# An antibody Fv against a VRR-NUC domain

An asparagine sits among the acidic side chains of the last helix in this target, a VRR-NUC domain-containing protein from Candidatus Kaiserbacteria bacterium. The starting antibody Fv sets one loop against that asparagine, while others reach the end of the helix and a nearby strand. All structures and outcomes here are computed rather than measured, with each edit judged by how a predicted interface responds to it.

Target sequence: MHRAARRDKNEAEIIEALRRHGYSVDQVDSDGTPDLLVGFAGINLLMEVKSKSGKLTKPQVKWHEHWGGQKAIIRSVDEALNVAEGYFNA

Starting Fv: VH: QVHLEESGGGLVKPGGSLRLSCVASGFTLSSYQMSWIRQAPGKGLEWLSYIGTHRNYTSNADSMKGRFTISRDNARSSLYLQVHSLRVEDTAVYYCARGLKGPRGALNALDHWGQGTLVTVSS VL: QSALTQPPSASGTPGQRVTISCSGSSSNIGGFFVHWYQQLPGTAPKLLIYSNNNRPSGVPDRFSGSRSGTSASLAISGLRSEDEADYYCAAYDSILSLGVFGTGTKVTVL

Predicted complex (target, then binder):
């Protein structure tokens, strides 16, 4: 299942900025899961990318409710960088 | 030694404005995420705002939108909270606090706090 | 503003173990690490536990933290009279893009 045609322009900017700051970033292509897998210093963080006012869809809400790993919701480049810095100690 | 000292509190009438200041010493202010927290008398802690290290990214609580603005002046090692349109329910001790740097997953862990400055909003 | 839910109070006699729960959601505790603060009467809060279970220098090992799912817990073993304080959990919240505190728990030593 592919998500590429419907991805937010905001997501592309976030991916570029994270990679430029030295984070590993892959897009996750599964319905309801967060959009990005971000890695640094031997650990991972899933990031769900939303527009400034965007809300989680019902599938995303269900996924977030049962996921026991680390995850974040990100709405801007600056938020992504600040959350990554704080999470990864970069 | 890391030190944070708040000032600028006091008695003010409803609708008034204040500028709260936090002078930092013992560390480079621009390298740390910083926050403002308040505590109304006999009540719990409320996170008001933080300012990040990338492009001075700021985030504010919904209760403060349009009324409070966080900023910092790195040359003066000072953090500010500009407060407008004050209401009686804004009466609280206001703390500045430094974000812990270093340990994994420490986002918004506040490792140093000032003593607080009291704001009293009363007719 | 949303808050993490804590019991309003907890108590024990000296030497007992006291636990404080902290209940959140997928947007905060479910995705981010939990921190704990101790506030002694008349003082500013002090960081007690960071990143779920790490103690800053100077915090005794009788304080411990844990996180599971969307909840967290602080344990105080070997309760002492100086532990009488207010305790707050906190975590970053991705919906609010800001940290949130718990409602606070007053610990009383009987």
């Amino acid at each position: 299942m592919h998500r590429a045609a419907r991805r937010d322009k905001n997501e592309a900017e976030i991916i570029e900025a994270l990679r430029r700051h030295g984070y590993s970033v892959d897009q996750v292509d599964s319905d309801g899961t967060p959009d990005l897998l971000v890695g640094f210093a031997g650990i991972n963080l899933l990031m769900e990318v939303k527009s400034k006012s965007g809300k989680l869809t019902k599938p995303q809400v269900k996924w977030h409710e049962h996921w026991g790993g680390q995850k974040a919701i990100i709405r801007s480049v600056d938020e992504a960088l600040n959350v990554a810095e704080g999470y990864f100690n970069a | 030694q890391v030190h944070l000292e708040e000032s600028g509190g006091g008695l003010v009438k409803p609708g008034g404005s204040l500028r709260l200041s936090c002078v930092a010493s013992g560390f480079t202010l621009s390298s740390y995420q910083m926050s403002w927290i308040r505590q109304a008398p006999g009540k719990g802690l409320e996170w008001l705002s933080y300012i990040g290290t990338h492009r001075n990214y700021t985030s504010n609580a919904d209760s403060m939108k349009g009324r409070f603005t966080i900023s910092r002046d790195n040359a003066r090692s000072s953090l500010y909270l500009q407060v407008h349109s004050l209401r009686v329910e804004d009466t609280a001790v206001y703390y500045c606090a430094r974000g812990l740097k270093g340990p994994r997953g420490a986002l918004n862990a506040l490792d140093h706090w000032g003593q607080g400055t009291l704001v009293t909003v009363s007719s | 503003q949303s808050a993490l839910t804590q019991p309003p109070s907890a108590s024990g006699t000296p030497g007992q173990r006291v636990t404080i729960s902290c209940s959140g959601s997928s947007s905060n505790i479910g995705g981010f690490f939990v921190h704990w603060y101790q506030q002694l009467p008349g003082t500013a809060p002090k960081l007690l536990i960071y990143s779920n279970n790490n103690r800053p220098s100077g915090v005794p090992d009788r304080f411990s933290g844990s996180r599971s799912g969307t909840s967290a817990s602080l344990a105080i073993s070997g309760l002492r009279s100086e532990d009488e304080a207010d305790y707050y959990c906190a975590a970053y919240d991705s919906i609010l893009s800001l940290g949130v505190f718990g409602t606070g728990t007053k610990v009383t030593v009987l």

Antibody residues carry the label VH or VL and are numbered sequentially along each chain.

## The acidic helix face and its surroundings

The first variant combines VH Arg55→Leu with VH Tyr57→His and is disfavored by the calculation relative to the starting design, which remains the current lead. In the original CDR-H2, VH Arg55 forms a salt bridge with target Asp78, and VH Tyr57 lies against target Asp78, Glu79 and Asn82. The variant cannot be placed reliably on the target. Losing a complementary charge and shrinking the ring could each contribute, but the pair does not separate them.

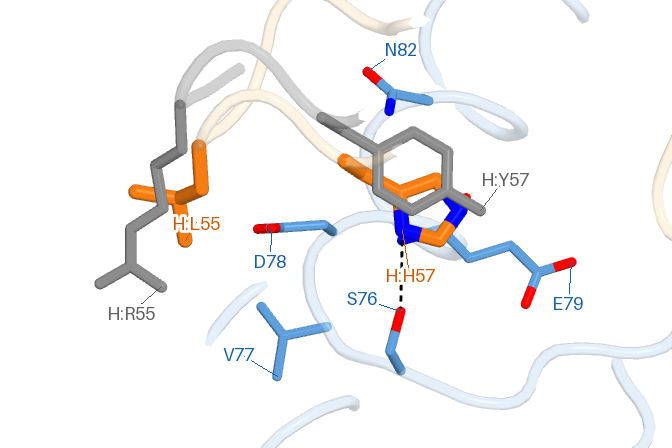
VH Arg55→Leu and VH Tyr57→His near target Asp78, Glu79 and Asn82, with old side chains gray, new ones orange and target residues blue. In every panel, a dashed line is a polar contact in that particular model; only those that persist from model to model count as bonds in the text.

VH Arg104→Gln, in CDR-H3, makes no appreciable difference and is not kept. The arginine rests on Ile43 in a target strand. Glutamine preserves that contact and adds a hydrogen bond to the backbone of target Ala41, so a positive charge appears dispensable here.

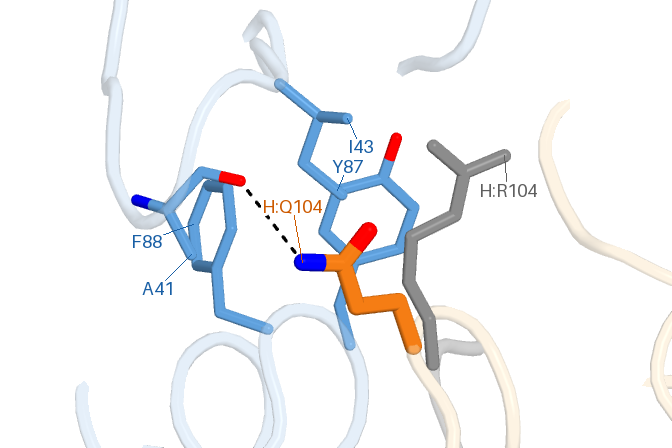
VH Arg104→Gln beside target Ala41, Ile43, Tyr87 and Phe88.

The calculation disfavors VH Tyr57→Arg. The ring that covers target Asp78, Glu79 and Asn82 is gone, and no dependable binding arrangement emerges. Arginine might seem a natural partner for two carboxylates, but the result suggests that a broad, rigid surface against the helix matters more at this position than opposite charge.

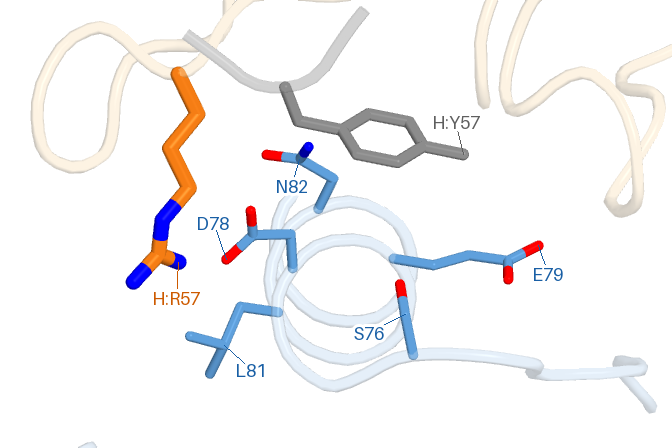
VH Tyr57→Arg with target Asp78, Glu79, Leu81 and Asn82.

In CDR-L1, VL Phe33→Val is neutral, and the current lead stands. Phenylalanine leans on Gln70 in a target loop, whereas the shorter valine finds no lasting partner. The neighboring VL Phe32 also loses its contact with target Val83. Neither contact seems essential in this setting.

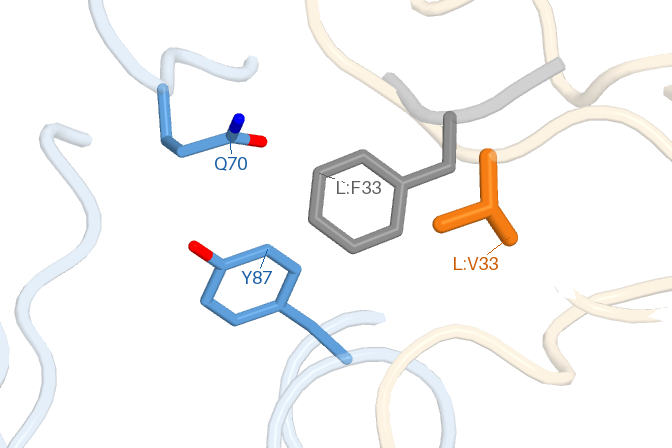
VL Phe33→Val near target Gln70 and Tyr87.

Together, VH Pro103→Asn and VL Gly31→Arg are disfavored. Both original residues make only glancing contact, the proline with target Gly86 and Asn89 and the glycine with target Gln70 and Lys71. The variant's placement is too uncertain to show new contacts, and the sparse old ones do not explain the outcome.

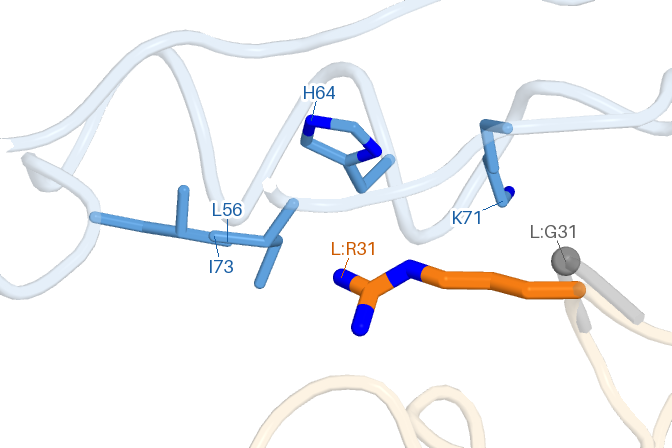
VL Gly31→Arg among target Leu56, His64, Lys71 and Ile73.

Tried alone, VH Tyr57→His is disfavored by the calculation. Tyrosine's packing across target Asp78, Glu79 and Asn82 gives way to a poorly defined complex, even with VH Arg55 retained. Histidine is aromatic but smaller and more polar. Taken with the arginine variant, this points to a preference for tyrosine's particular size and shape.

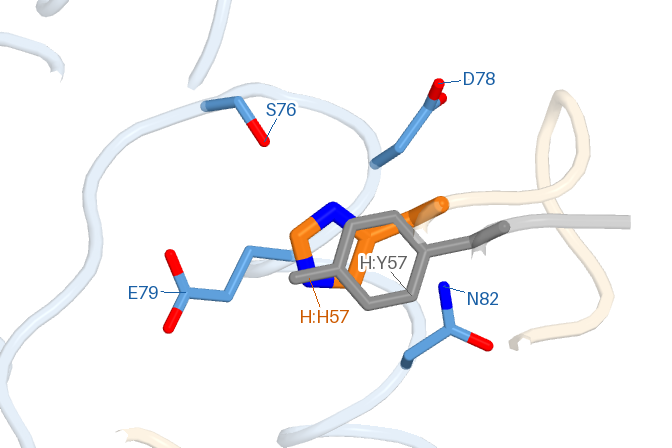
VH Tyr57→His beside target Ser76, Asp78, Glu79 and Asn82.

## The CDR3 loops at the helix and strands

VH Pro103→Ala is favored by the calculation, and this variant becomes the current lead. Alanine only grazes target Gly86 and Asn89, just as proline does, so its contacts do not account for the gain. Removing the proline ring frees a backbone angle and restores an amide hydrogen, which may help CDR-H3 settle around the end of the helix.

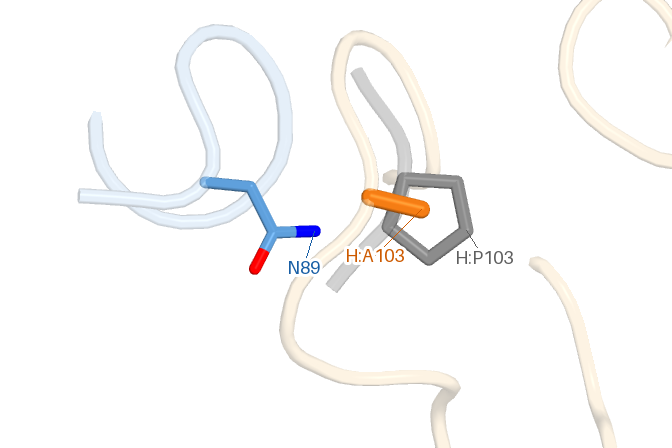
VH Pro103→Ala next to target Asn89.

On that background, VL Ser94→Thr leaves the prediction essentially unchanged and is not adopted. Both residues lie against target Ala72 and Ile73 and hydrogen-bond to the latter's backbone, although threonine lacks serine's backbone hydrogen bond to target Arg75. The strand seems to accept either small hydroxyl side chain, with no net benefit from the extra methyl group.

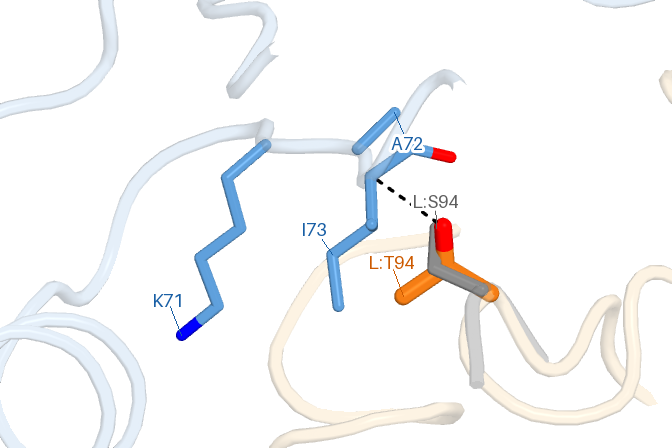
VL Ser94→Thr along target Lys71, Ala72 and Ile73.

VL Tyr92→Leu, also in CDR-L3, is disfavored. Tyrosine presses against target Val83, while leucine makes no persistent contact. The losses spread: VL Phe32 leaves target Val83, VL Phe33 leaves target Gln70, and VL Ser94 loses its hydrogen bond to the backbone of target Ile73. The large ring may therefore brace both VL loops in a way that a smaller, branched side chain cannot.

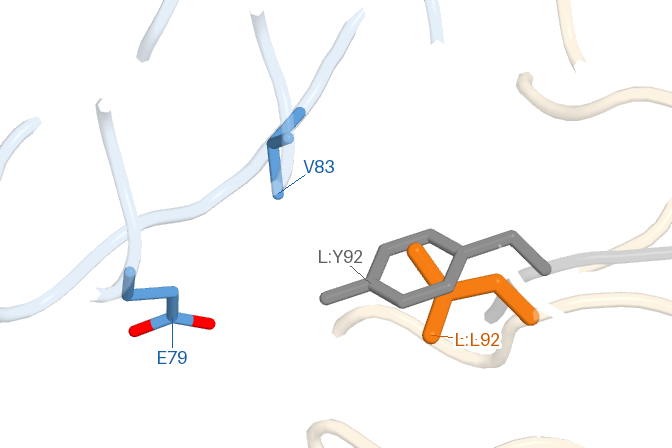
VL Tyr92→Leu near target Glu79 and Val83.

Pairing VH Gly102→Arg with VH Arg104→Phe gives a variant that the calculation disfavors. VH position 102 keeps its backbone hydrogen bond to target Asn89. At VH position 104, phenylalanine extends the packing from target Ile43 to Tyr87 and Phe88, but gives up the hydrogen bond that arginine makes to the target Ala41 backbone in the current lead. Farther away, VL Ser26 gains a backbone hydrogen bond to target Lys71, while VL Phe32 and VL Tyr92 both come off target Val83. The added aromatic contact may come with a poorer overall fit, though neither edit can be singled out.

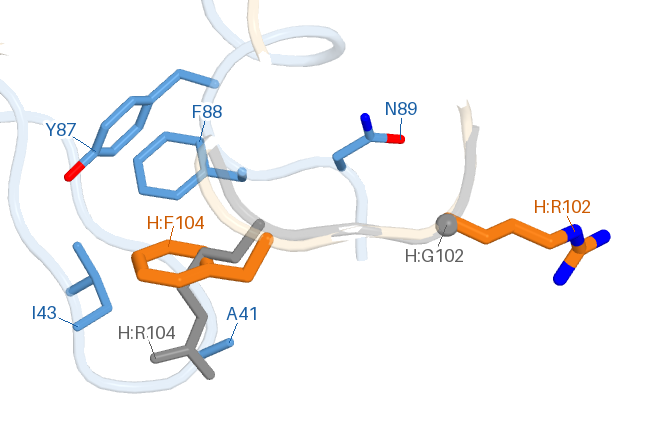
VH Gly102→Arg and VH Arg104→Phe with target Ala41, Ile43, Tyr87, Phe88 and Asn89.

## Around target Asn82, Lys71 and Asn89

The calculation disfavors VH Gly52→Asn. The glycine in CDR-H2 just brushes target Asn82, and with asparagine the Fv has no well-defined position on the target. Two amides could in principle hydrogen-bond, but there may be no room for a side chain, or the loop may need glycine's backbone freedom.

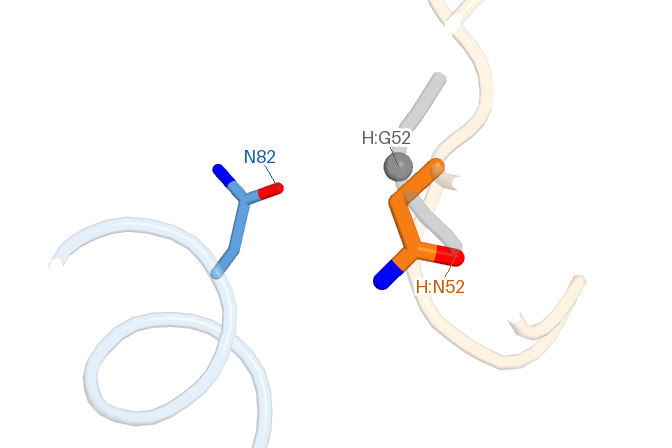
VH Gly52→Asn beside target Asn82.

VH His54→Met and VL Gly31→Ser are favored as a pair, and both join VH Ala103 in the current lead. Histidine lies on target Leu81 and Asn82 and hydrogen-bonds to target Glu85. Methionine instead spreads over target His21, Leu81 and Glu85, with its backbone bonding to target Asn82. Its flexible, nonpolar chain plausibly suits the surface around the leucine.

On the other chain, VL Ser31 keeps the backbone-to-backbone hydrogen bond that glycine makes with target Lys71 in the preceding lead, and adds packing against that lysine. The backbones of VL Gly30 and VH Leu100 gain hydrogen bonds to target Lys71 and Asn89, respectively, while VH Ala106 loses its backbone bond to target Gly86. Either edit, or both, could be responsible for the gain.

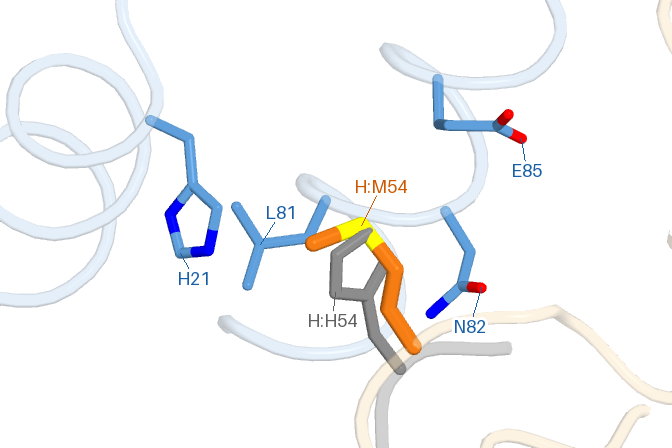
VH His54→Met among target His21, Leu81, Asn82 and Glu85.

With VH Gly102→Ala the outcome is about even, and glycine stays. Its backbone hydrogen bond to target Asn89 dwindles to a faint contact with alanine, and VH Leu100 loses its bond to the same residue. VH Met54 meanwhile gains packing on target Asn82, which may offset those losses.

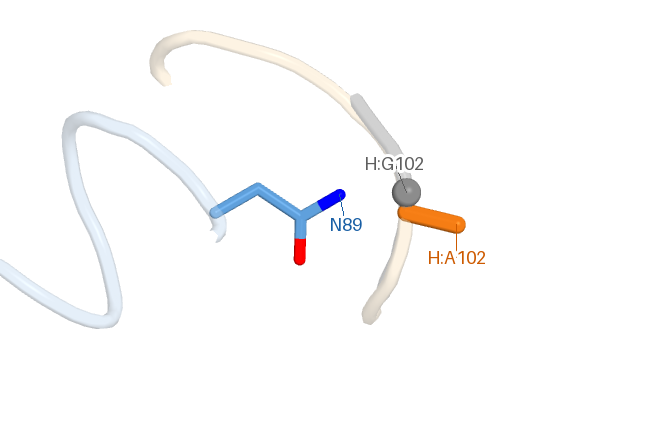
VH Gly102→Ala next to target Asn89.

VH Thr53→Phe is strongly disfavored by the calculation. Threonine sits close enough to the helix for its backbone to hydrogen-bond to target Asn82, whereas the variant yields no trustworthy complex. A phenyl ring is probably too bulky for so close an approach.

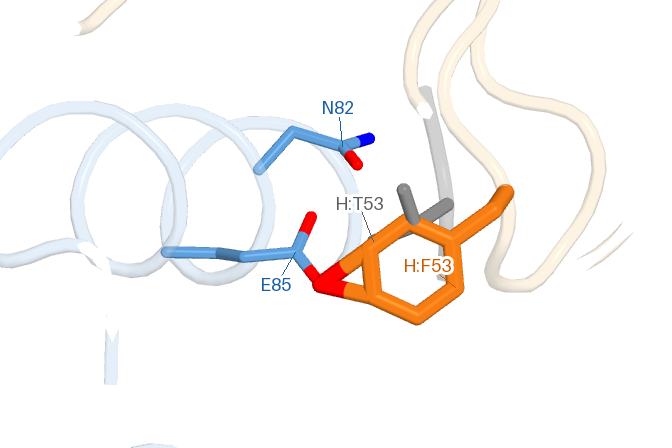
VH Thr53→Phe near target Asn82 and Glu85.

## Along the flanks of the helix

The combination of VH Ala106→Val and VL Phe32→Lys is disfavored by a wide margin. In the current lead, the alanine skims target Gly86, Tyr87 and Asn89, and the phenylalanine covers target Lys71, Ala72 and Val83. No reliable contacts can be read from the variant. Valine may crowd the helix end, and lysine would bring charge to a largely nonpolar patch beside a target lysine, but their separate effects are unknown.

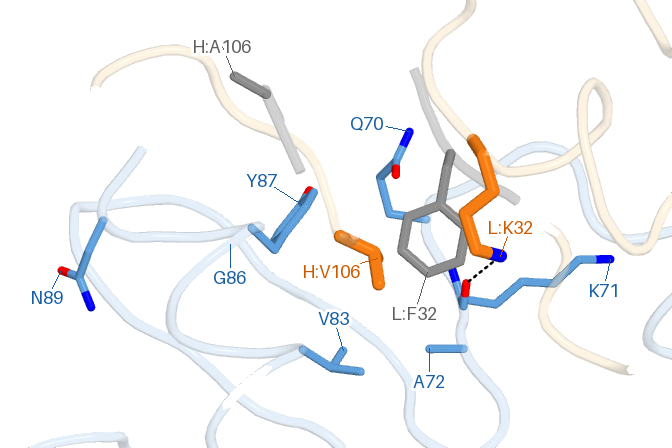
VH Ala106→Val and VL Phe32→Lys with target Lys71, Ala72, Val83, Gly86, Tyr87 and Asn89.

The calculation heavily disfavors VL Ser97→Tyr. Serine hydrogen-bonds to target Arg75 and Glu79, and after the edit the Fv's position becomes uncertain. Tyrosine also has a hydroxyl, but carries it much farther from the backbone, so it probably overshoots these partners and crowds the site.

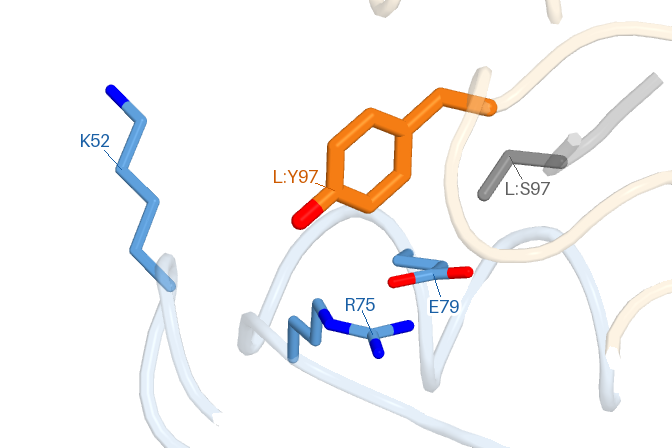
VL Ser97→Tyr near target Lys52, Arg75 and Glu79.

VH Arg104→Pro is favored and is carried into the current lead. Arginine rests on target Ala41 and Ile43 and bonds to the former's backbone, while proline only lightly meets target Ile43, Tyr87, Phe88 and Asn89. Nearby, however, VH Gly102 gains a backbone-to-backbone hydrogen bond with target Asn89. Proline may hold the loop in a shape suited to that pairing. A role in loop shape would also fit the neutral glutamine and the lack of benefit in the phenylalanine-containing variant.

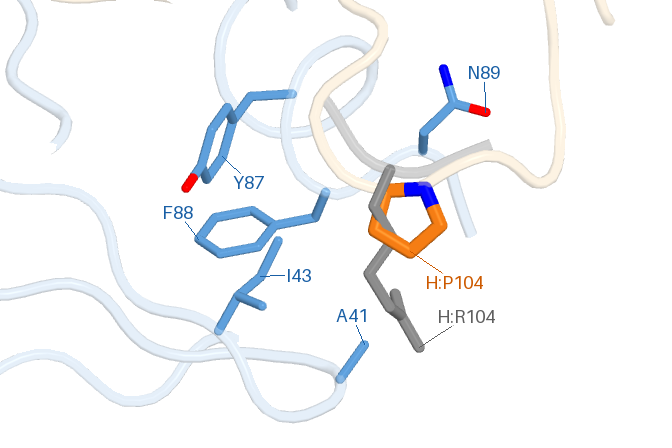
VH Arg104→Pro beside target Ala41, Ile43, Tyr87, Phe88 and Asn89.

VH Gly52→Asp proves strongly disfavored. Glycine lies just within reach of target Asn82, but the aspartate variant finds no convincing placement. As with asparagine, added bulk or lost backbone freedom is a likely cause, and a negative charge near the acidic helix may add repulsion.

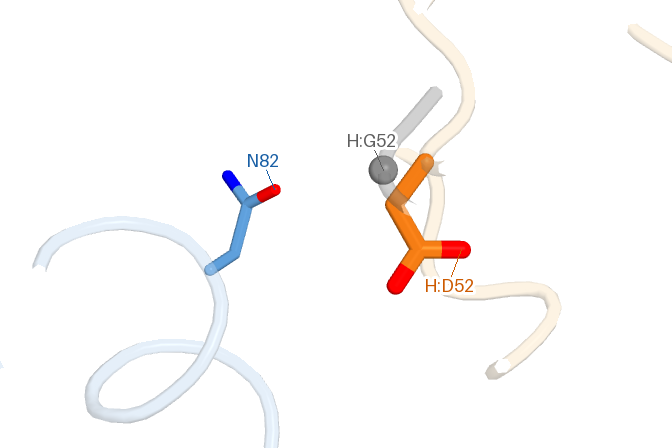
VH Gly52→Asp next to target Asn82.

## The whole interface

The best design overall carries VH His54→Met, VH Pro103→Ala, VH Arg104→Pro and VL Gly31→Ser. The calculation favors it greatly over the starting Fv, although its interface is predicted with only moderate confidence.

Final Fv: VH: QVHLEESGGGLVKPGGSLRLSCVASGFTLSSYQMSWIRQAPGKGLEWLSYIGTMRNYTSNADSMKGRFTISRDNARSSLYLQVHSLRVEDTAVYYCARGLKGAPGALNALDHWGQGTLVTVSS VL: QSALTQPPSASGTPGQRVTISCSGSSSNIGSFFVHWYQQLPGTAPKLLIYSNNNRPSGVPDRFSGSRSGTSASLAISGLRSEDEADYYCAAYDSILSLGVFGTGTKVTVL

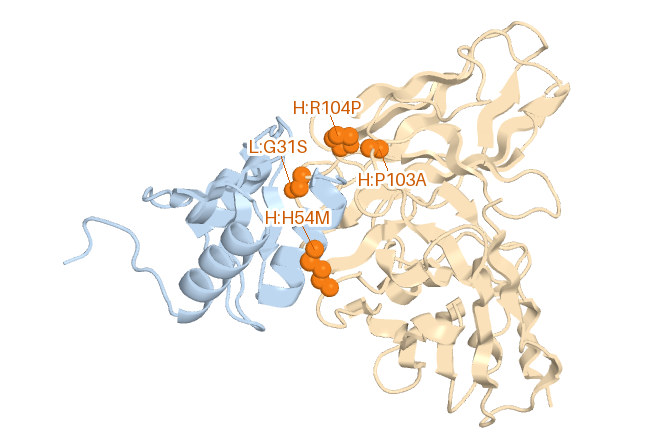
The final complex, with the target pale blue, the Fv pale orange and the side chains that differ from the start as orange spheres.

Around target Asn82, the predictions favor a close-fitting CDR-H2: glycine at VH 52, compact threonine at VH 53 and a tyrosine ring at VH 57. The favored design also has flexible methionine at VH 54 over target Leu81 and arginine at VH 55 opposite target Asp78, though neither position is tested alone. At the helix end, the predictions prefer alanine at VH 103 and proline at VH 104, in a loop that holds target Gly86, Tyr87 and Asn89 mainly through its backbone.

Between the helix and the strand, they favor an aromatic ring at VL 92 against target Val83 and a small hydrogen-bonding residue at VL 97 for target Arg75 and Glu79. Serine or threonine serves at VL 94. Support for serine at VL 31 and phenylalanine at VL 32 comes only from paired edits.

The changes to avoid, by these predictions, are adding a side chain at VH 52, placing large rings at VH 53 or VL 97, and trading the tyrosines at VH 57 and VL 92 for smaller or more flexible residues.